# Tuning a minibinder against a Leuconostoc phosphoglycerate mutase

A helix-borne phenylalanine offers a broad aromatic face at this site on the 2,3-bisphosphoglycerate-dependent phosphoglycerate mutase of Leuconostoc. Beside it lie other nonpolar side chains and loops with accessible backbone.

Target sequence: MKLYVVRHGQTIFNTLNKVQGWADTPLTKKGEKDGQEAGKRLKNVAFDVAFSSDTSRAMHTAEYILAENIHEHTKLQITPEWREYFFGSFEGGSNDVMWGAVAKEFGVAKGTPDAIAAEVQDMTAIMNKIYEVDPQHLGENATHFWQRIDAALEKLLMTQKADANVLLVTHGQLIGNLAQHYGHFIGAERPKNGAVAVFNLDGDGLQVELFNDVDTVF

Starting minibinder, 63 residues: MSEKDIKLTPEESKKFVKALLKQLKSEDDKKILIDFYKELRKKGNDGFVNKGISRLGYNEITK

Structure prediction before any mutation:
Amino acid sequence: MKLYVVRHGQTIFNTLNKVQGWADTPLTKKGEKDGQEAGKRLKNVAFDVAFSSDTSRAMHTAEYILAENIHEHTKLQITPEWREYFFGSFEGGSNDVMWGAVAKEFGVAKGTPDAIAAEVQDMTAIMNKIYEVDPQHLGENATHFWQRIDAALEKLLMTQKADANVLLVTHGQLIGNLAQHYGHFIGAERPKNGAVAVFNLDGDGLQVELFNDVDTVF
Amino acid sequence: MSEKDIKLTPEESKKFVKALLKQLKSEDDKKILIDFYKELRKKGNDGFVNKGISRLGYNEITK
């Protein structure tokens, strides 16, 4: 099957550089446009099924995408399995503080998610480090995150046709984790808001066809 | 997510929204946030603006 995976549009917390996993803020005006523009690029794709996480930012982005689609019968399914990583005590705090703490632990000079991912090249280790540096250990660890994502991917394989086109609206860390962990894709950048990734998913695994794309008309 | 979730009181939610408005630069984004908060109040949910925000995150935003 082919997964068209979209990072939700820009949100209030994105503009303020705040940690946003399970914490949720509305799409900005630009964020609404991100969804509309992603929808225009995807307008000709006949989706057999559409999913989003149960966050307002993902649901609303999915609605903007489907509203632009020429195939008017695709039903949106909302599931918590596609939530962003839960950052625990860091939720709502400064991204610079959280990523700075993680970078320090790995000896990475630049405290950004892209720099850490490029140096460490192990999303499991990065997620576990976020959990470790959390003063209250409130977040999910990598084991819990992968268990819910493995379950979601297995459900797709069991319920969808081999040639299905699937829309999935989800989050930046999750999309990067899918590409690196399952697809063995080494990317230096988190996907942009409204960017499209295309994965091929079958019984042999997941392959990256396209990542962090804001230009392709499908 | 269970007992680890922090629910804001109505007073805390108002303080949280005011603090975010001071940090925003875009008038459109301010209006979006205000309208979002007003819709929650209409539905009786003004005591919880954001599920999943931590106490440390709330304190950092509102200090």
């Amino acid at each position: 099957m082919k997964l068209y995976v979209v990072r939700h549009g820009q949100t209030i917390f994105n503009t303020l550089n705040k940690v946003q996993g399970w914490a949720d803020t509305p799409l900005t005006k630009k964020g609404e446009k991100d969804g509309q523009e992603a929808g225009k690029r995807l307008k000709n794709v006949a989706f057999d099924v559409a999913f989003s996480s149960d966050t307002s930012r993902a649901m609303h982005t999915a609605e903007y995408i489907l509203a632009e689609n020429i195939h008017e019968h695709t039903k949106l399914q909302i599931t918590p399995e596609w939530r962003e990583y839960f950052f625990g005590s860091f939720e709502g705090g400064s991204n610079d503080v959280m990523w700075g703490a993680v970078a320090k632990e790995f000896g990475v000079a630049k405290g950004t998610p892209d720099a850490i991912a490029a140096e460490v090249q192990d999303m499991t280790a990065i997620m576990n480090k976020i959990y470790e540096v959390d003063p209250q250990h409130l977040g999910e660890n990598a084991t819990h995150f992968w268990q819910r994502i493995d379950a979601a991917l297995e459900k797709l394989l069991m319920t969808q046709k081999a040639d299905a086109n699937v829309l999935l609206v989800t989050h930046g860390q999750l999309i990067g984790n899918l590409a690196q962990h399952y697809g063995h894709f080494i990317g230096a950048e988190r996907p942009k808001n409204g960017a499209v990734a295309v994965f091929n998913l079958d019984g042999d695994g997941l392959q990256v066809e396209l990542f962090n794309d804001v230009d392709t008309v499908f | 997510m269970s007992e680890k979730d922090i629910k804001l009181t109505p007073e805390e939610s108002k303080k949280f929204v005011k603090a975010l408005l001071k940090q925003l630069k875009s008038e459109d984004d301010k209006k979006i946030l205000i309208d979002f908060y007003k819709e929650l109040r209409k539905k009786g949910n003004d005591g919880f603006v954001n599920k999943g925000i931590s106490r440390l995150g709330y304190n950092e935003i509102t200090k």

Initially, binder Phe16, Leu20 and Ile61 surrounded that residue, target Phe13. Binder Leu24 and Ile32 covered the patch nearby, while binder Ile53 and Ser54 met the loop around target Glu91. Each trial altered the parent, meaning the best design so far. All structures and binding effects here came from computation, not experiment.

## Trial 1: Phe36Glu and Leu56Arg

Together, Phe36Glu and Leu56Arg were expected to enhance affinity. Glu36 lay against target Pro26 as the phenylalanine had, and Arg56, like the leucine, only grazed the region of target Ser89. Binder Phe48 gained contact with Pro26 and binder Asp29 bonded to the backbone of target Lys29, although binder Glu60 lost its hold on target Gly93 and Ser94. Charged side chains may suit these positions if they are partly exposed, but neither could be credited alone. Both were carried forward.

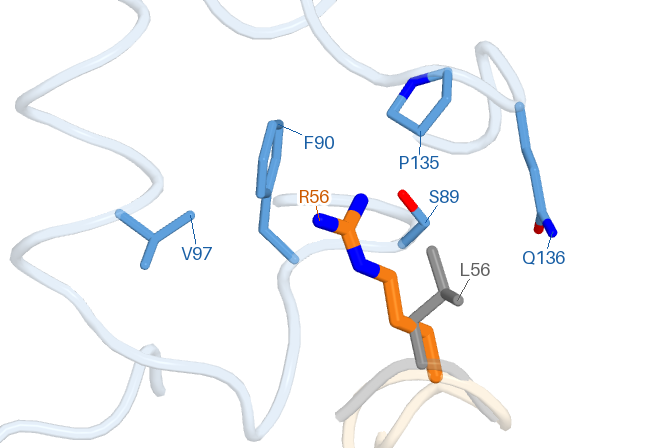
Leu56Arg near target Ser89, Phe90, Val97 and Pro135, with the old side chain gray, the new one orange and target residues blue. These views use one predicted model apiece and draw its polar contacts as dashes; the text goes by what most predictions agree on, which may be fewer bonds.

## Trial 2: Lys4Leu, Phe48Lys and Ile61Asp

Lys4Leu, Phe48Lys and Ile61Asp were computed to be strongly unfavorable, and no reliable complex emerged. In the parent, Lys4 had hydrogen-bonded to the backbone of target Leu138, Phe48 had covered target Pro26, and Ile61 had touched target Phe13 and Gly92. Losing a hydrogen-bond donor while putting charges against nonpolar surfaces offered several plausible causes.

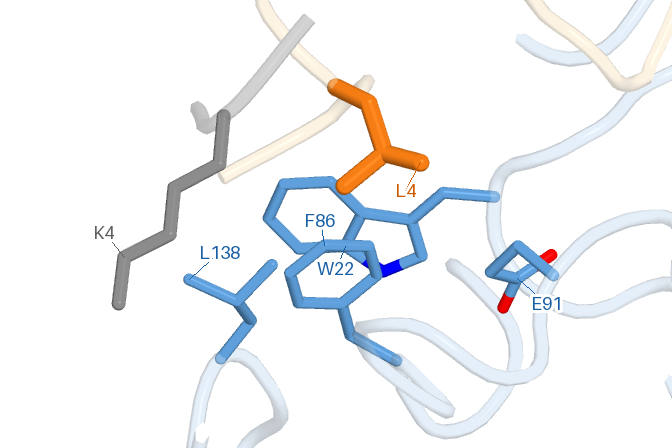
Lys4Leu, overlaid on the parent's pose, with target Trp22, Phe86, Glu91 and Leu138.

## Trial 3: Asp28Glu

The Asp28Glu variant was expected to be a much weaker binder. Asp28 had rested against target Lys29, but the variant could not be placed with confidence. Glutamate keeps the charge and adds just one methylene, so the contacts did not explain so large an effect.

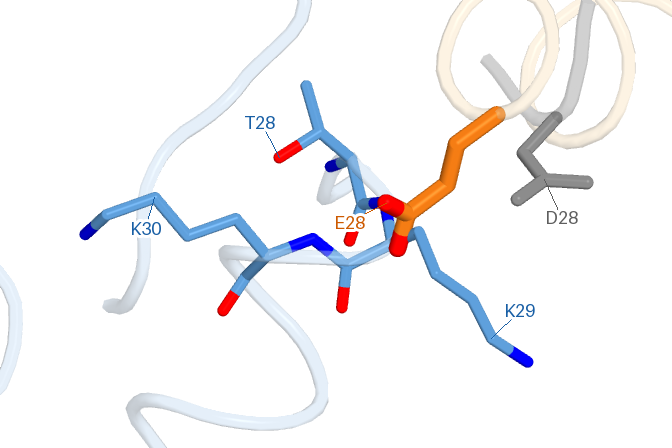
Asp28Glu, overlaid on the parent's pose, with target Thr28, Lys29 and Lys30.

## Trial 4: Val49Ile

Val49Ile was expected to help. The valine had only brushed target Asp24, and the isoleucine made no consistent target contact, but neighboring binder Phe48 now also reached target Thr25. The extra methyl group may have acted indirectly, settling the loop that presents this ring. The variant became the parent.

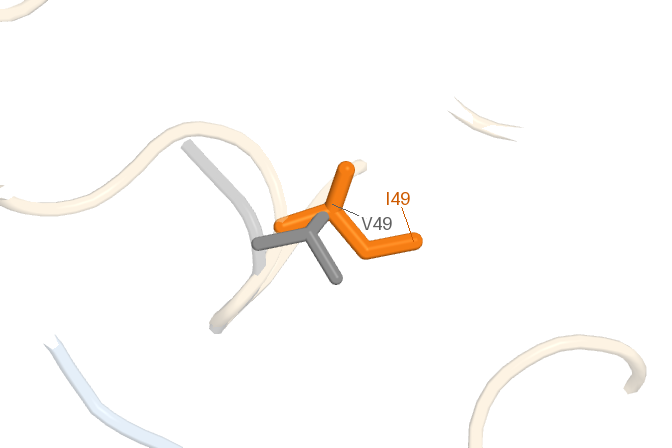
Val49Ile, with no target residue close enough to be drawn.

## Trial 5: Asp29Glu

Asp29Glu was expected to reduce affinity. The longer side chain stayed on target Thr28, reached target Ile12 and hydrogen-bonded to target Thr15, but gave up the bond to the backbone of target Lys29. Binder Lys51 also lost its bond to the backbone of target Asp54. Aspartate's shorter reach may have fitted better: added contacts did not guarantee a better design.

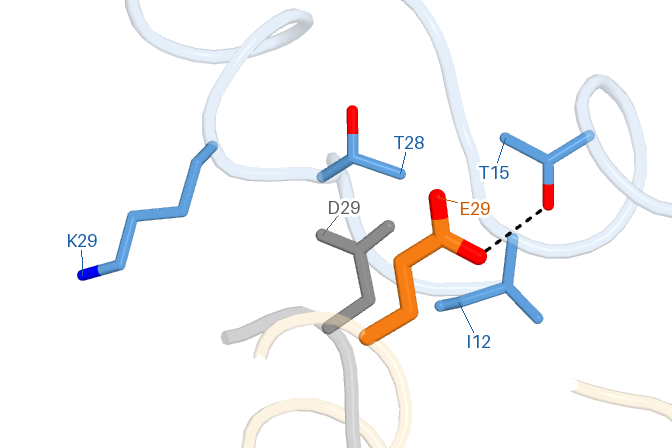
Asp29Glu with target Ile12, Thr15, Thr28 and Lys29.

## Trial 6: Ile53Arg

Ile53Arg was computed to be highly unfavorable. Ile53 had sat against target Gly92, whereas arginine found no lasting partner, and binder Phe48 slipped off target Thr25. Glycine leaves its backbone open to close approach, which a compact nonpolar side chain probably exploits better than a long, charged one.

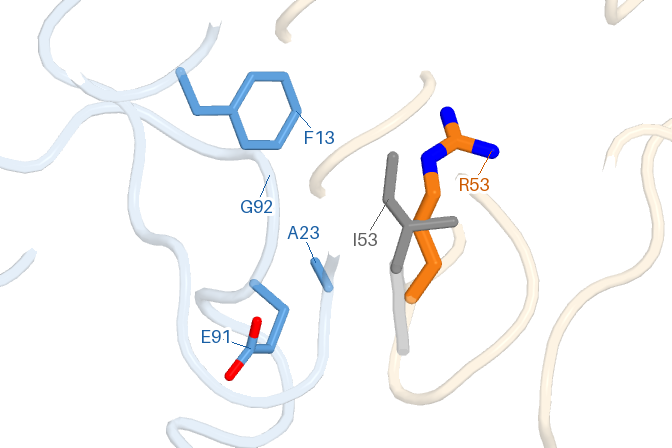
Ile53Arg with target Phe13, Ala23, Glu91 and Gly92.

## Trial 7: Ile53Phe and Glu60Tyr

Pairing Ile53Phe with Glu60Tyr was expected to hurt considerably. Phe53 lost the contact with target Gly92 and formed no stable replacement. Tyr60 leaned on target Gly93, in place of the bond Glu60 had made to the backbone of target Ser94 in this parent. Either change could have mattered, but nonpolar character alone seemed insufficient to hold position 53 in place.

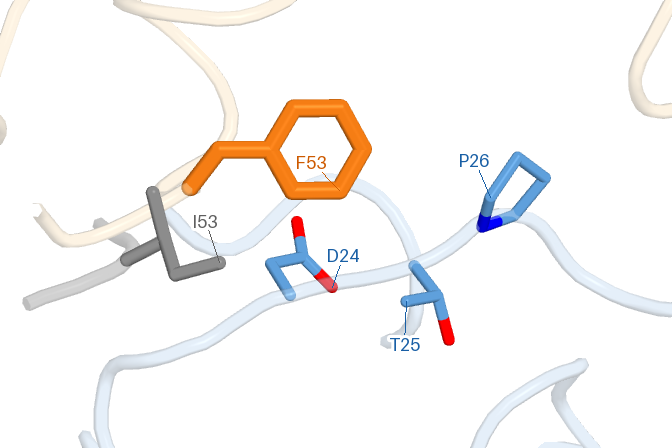
Ile53Phe, with the parent overlaid on the variant's pose, near target Asp24, Thr25 and Pro26.

## Trial 8: Glu36Thr and Gly52Met

With Glu36Thr and Gly52Met, the design was expected to be a weaker binder. Thr36 kept the contact with target Pro26, and Met52 pressed against target Trp22, which glycine had merely skimmed. Binder Lys51 lost its bond to target Asp54. Methionine generally pairs well with an aromatic ring, but replacing glycine may have restricted the binder's loop.

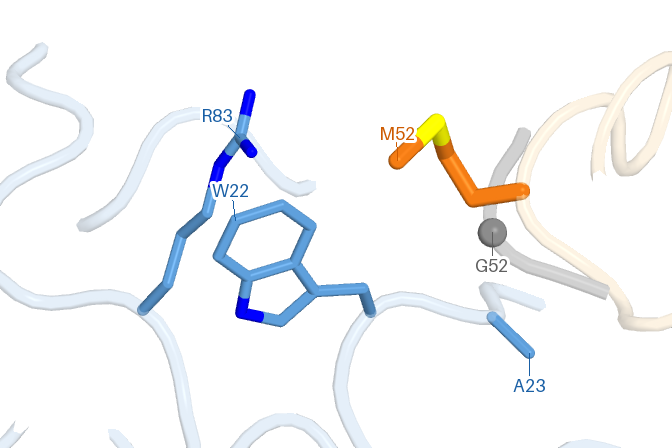
Gly52Met with target Trp22, Ala23 and Arg83.

## Trial 9: Leu20Met and Ile53His

Leu20Met with Ile53His was expected to reduce affinity sharply. Met20 preserved the leucine's contact with target Phe13, while His53 left target Gly92 for Phe13 and Ala23. The flat, polar ring was the likelier culprit, since it abandoned the isoleucine's partner, though it was not tested alone.

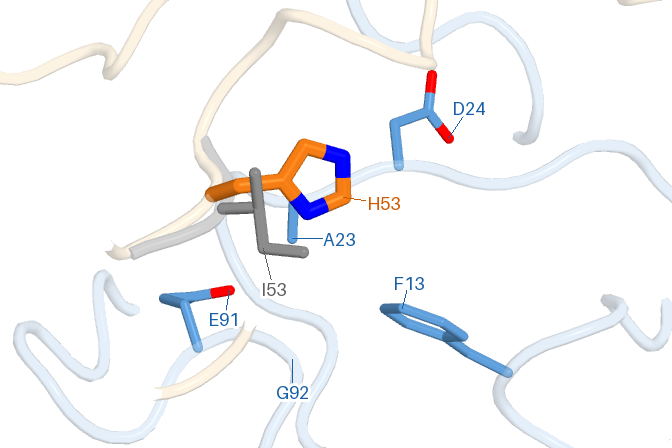
Ile53His with target Phe13, Ala23, Glu91 and Gly92.

## Trial 10: Lys51Tyr and Ile53Asn

Lys51Tyr and Ile53Asn were computed to be unfavorable as a pair. Tyr51 traded the bond to the backbone of target Asp54 for contact with target Asp24. Asn53 left target Gly92 and only skirted target Phe86 and Leu138. Binder Phe48 also came away from target Thr25 and Pro26, suggesting a disturbance across the binder's loop.

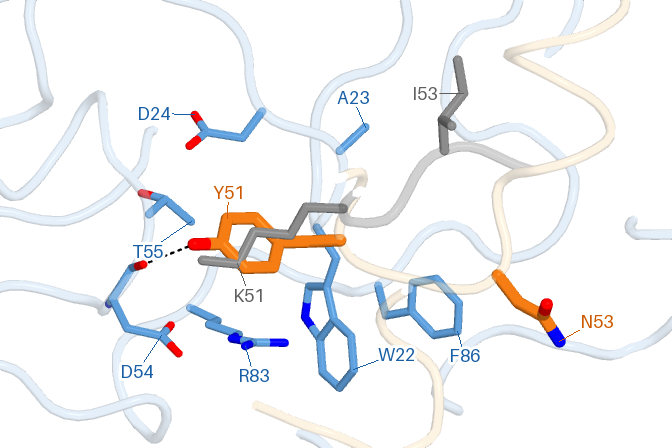
Lys51Tyr and Ile53Asn with target Trp22, Asp24, Asp54 and Phe86.

## Trial 11: Met1Leu, Arg56Tyr and Gly57Thr

Combining Met1Leu, Arg56Tyr and Gly57Thr was expected to hurt badly, and the binder adopted a different pose. Residue 1 left target Trp22, and Tyr56 had no regular partner. Gly57 had lain close to the loop around target Gly92, whereas Thr57 bonded to the backbone of target Asp24. A branched side chain may not have fitted the glycine's original place.

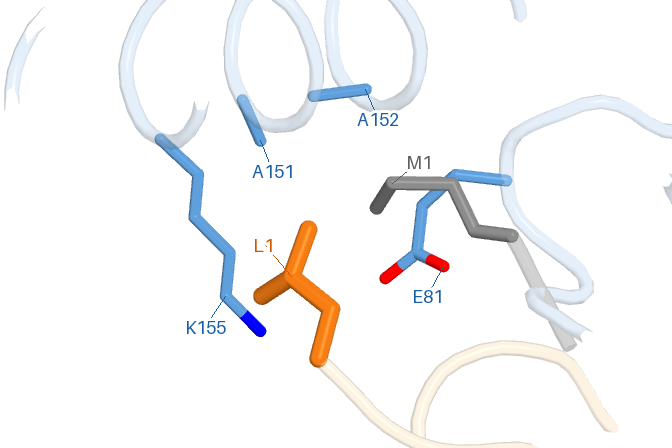
Met1Leu, with the parent overlaid on the variant's pose, near target Glu81, Ala151, Ala152 and Lys155.

## Trial 12: Leu20Phe, Arg56Gln and Ile61Phe

Leu20Phe, Arg56Gln and Ile61Phe were expected to leave affinity essentially unchanged. Both new rings kept contact with target Phe13 and reached target Leu16, and Gln56 settled against target Ser89. However, residue 61 left target Gly92, binder Phe16 left Phe13, and binder Asp29 lost its backbone bond to target Lys29. Larger rings apparently redistributed the packing without improving it, and the parent was retained.

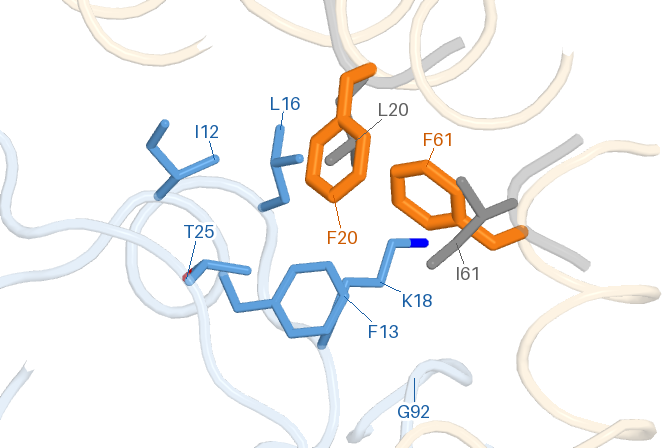
Ile61Phe and Leu20Phe with target Ile12, Phe13, Leu16 and Lys18.

## Trial 13: Leu24Thr

Leu24Thr was computed to be very unfavorable, leaving no trustworthy bound arrangement. The leucine had bridged target Ile12 and Leu16, a helical turn apart. Threonine is shorter and carries a hydroxyl, so it probably could not cover this greasy patch.

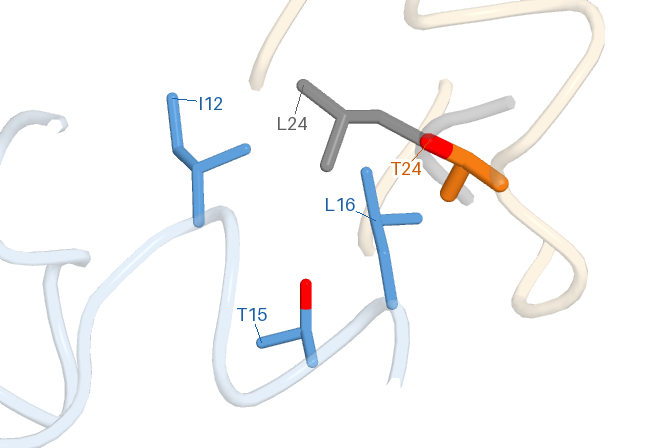
Leu24Thr with target Ile12, Thr15 and Leu16.

## Trial 14: Met1Trp and Arg56Leu

The design carrying Met1Trp and Arg56Leu was expected to be a far weaker binder. Its pose shifted, with residue 1 moving from target Trp22 to His144, and residue 56 from the edge of target Ser89 to Thr25. Leu56 had been compatible with the starting pose, which cast some suspicion on the bulky tryptophan.

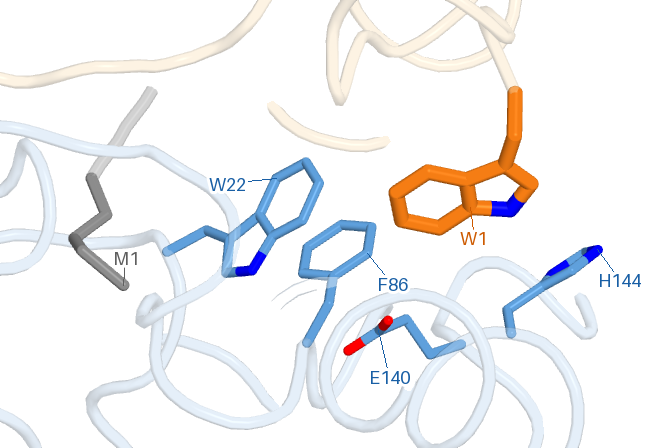
Met1Trp, with the parent overlaid on the variant's pose, near target Trp22, Phe86, Glu140 and His144.

## Trial 15: Phe16Tyr, Asp28Glu and Ile34Thr

Phe16Tyr, Asp28Glu and Ile34Thr were jointly expected to enhance affinity. Tyr16 kept an aromatic ring on target Phe13, Glu28 lay more closely against the oppositely charged target Lys29, and residue 34 remained off the interface. Binder Ile32 gained target Pro26 and binder Phe48 gained target Ser56, while binder Lys51's bond to target Asp54 proved dispensable.

Asp28Glu had fared very poorly alone in an earlier parent, so its effect seemed to depend on context. No single substitution could be credited, and all three were carried forward.

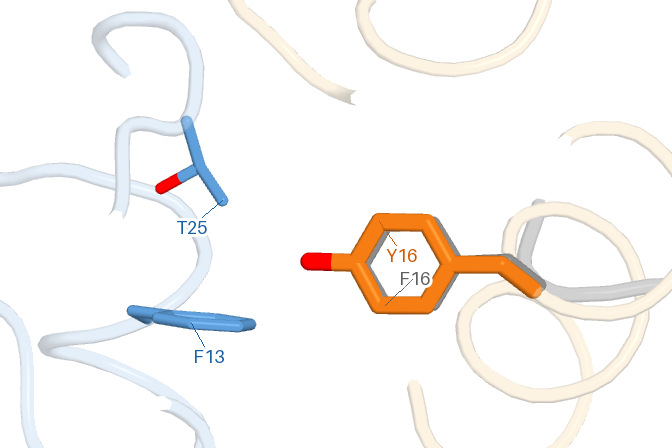
Phe16Tyr with target Phe13 and Thr25.

## Trial 16: Tyr16Phe, Ile53Asp and Glu60Asp

Tyr16Phe, Ile53Asp and Glu60Asp were expected to reduce affinity greatly. Residue 16 stayed on target Phe13 and residue 60 remained peripheral, but Asp53 moved from target Gly92 to Leu138. Binder Ser54 lost its backbone bond to target Ser89, and a new salt bridge between binder Asp5 and target Arg83 did not compensate. A carboxylate was probably a poor stand-in for the isoleucine.

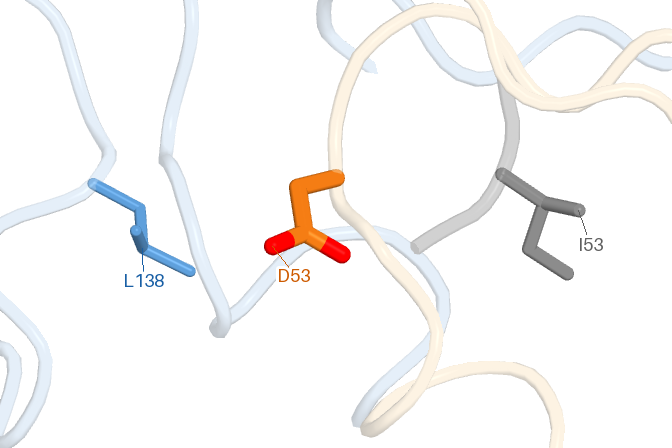
Ile53Asp, with the parent overlaid on the variant's pose, beside target Leu138.

## Trial 17: Phe48Leu, Ile49Leu and Glu60Arg

The combination of Phe48Leu, Ile49Leu and Glu60Arg was computed to be markedly unfavorable. Phe48 had spanned target Asp24, Thr25, Pro26 and Ser56, and leucine held none of them consistently. Residue 49 lost the contact with Pro26 that it had in this parent, while Arg60 stayed marginal. Binder Ser54 also lost its main-chain bond with target Glu91. This stretch of target may need the breadth of an aromatic ring.

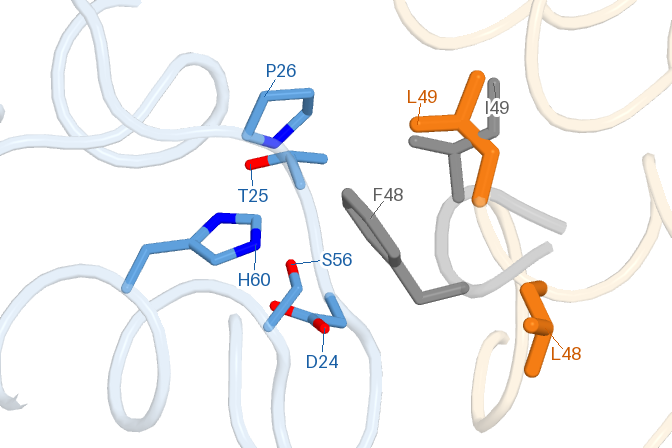
Phe48Leu and Ile49Leu with target Asp24, Thr25, Pro26 and Ser56.

## Trial 18: Glu28Phe and Phe48Leu

Glu28Phe together with Phe48Leu was expected to hurt severely, and no dependable pose was found. The pair removed both the acid beside target Lys29 and the ring over target Pro26. This again pointed to Phe48, without isolating it.

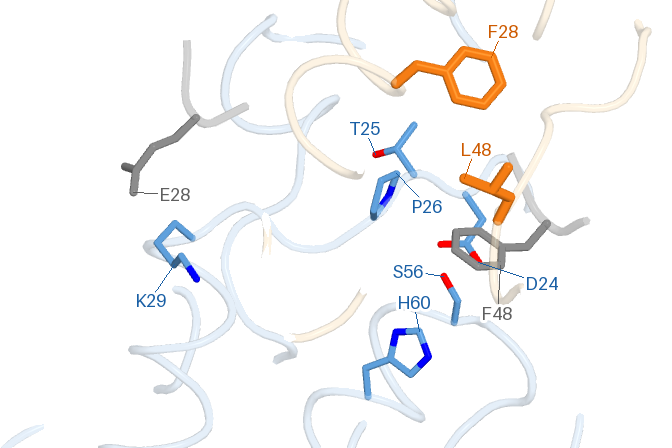
Phe48Leu and Glu28Phe, overlaid on the parent's pose, with target Asp24, Pro26, Lys29 and Ser56.

## What this target wants

The best design came from trial 15 and combined Phe16Tyr, Asp28Glu, Ile34Thr, Phe36Glu, Val49Ile and Leu56Arg. It had a confidently modelled interface and was expected to be a much stronger binder than the start.

Final sequence: MSEKDIKLTPEESKKYVKALLKQLKSEEDKKILTDEYKELRKKGNDGFINKGISRRGYNEITK

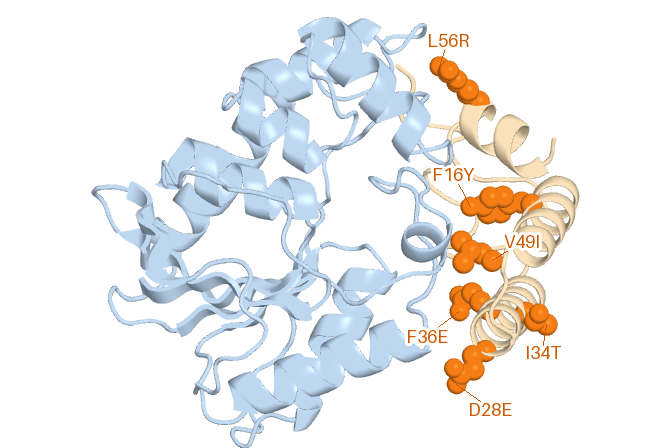
The whole final complex, with the target pale blue, the binder pale orange and side chains that differ from the start as orange spheres.

The predictions favor nonpolar cover for the target's helix: binder Tyr16, Leu20 and Ile61 around target Phe13, and binder Leu24 across target Ile12 and Leu16. Larger rings at 20 and 61 were tolerated together but brought no gain. Around target Pro26, the predictions favor binder Ile32 and an aromatic Phe48 supported by Ile49. Near target Thr28 and Lys29, they favor the short Asp29 and an acid at 28, with glutamate succeeding there only alongside other changes.

At the target's loop from Ser89 to Gly92, the preferred arrangement has binder Ile53 against the glycine and binder Ser54 hydrogen-bonding to the backbone. Every variant that replaced Ile53 or Phe48 was predicted to bind less well, although only Ile53Arg was tested alone. The predictions therefore favor keeping both, and argue against a small polar residue at 24, a longer acid at 29, and new contacts bought by displacing the existing ones.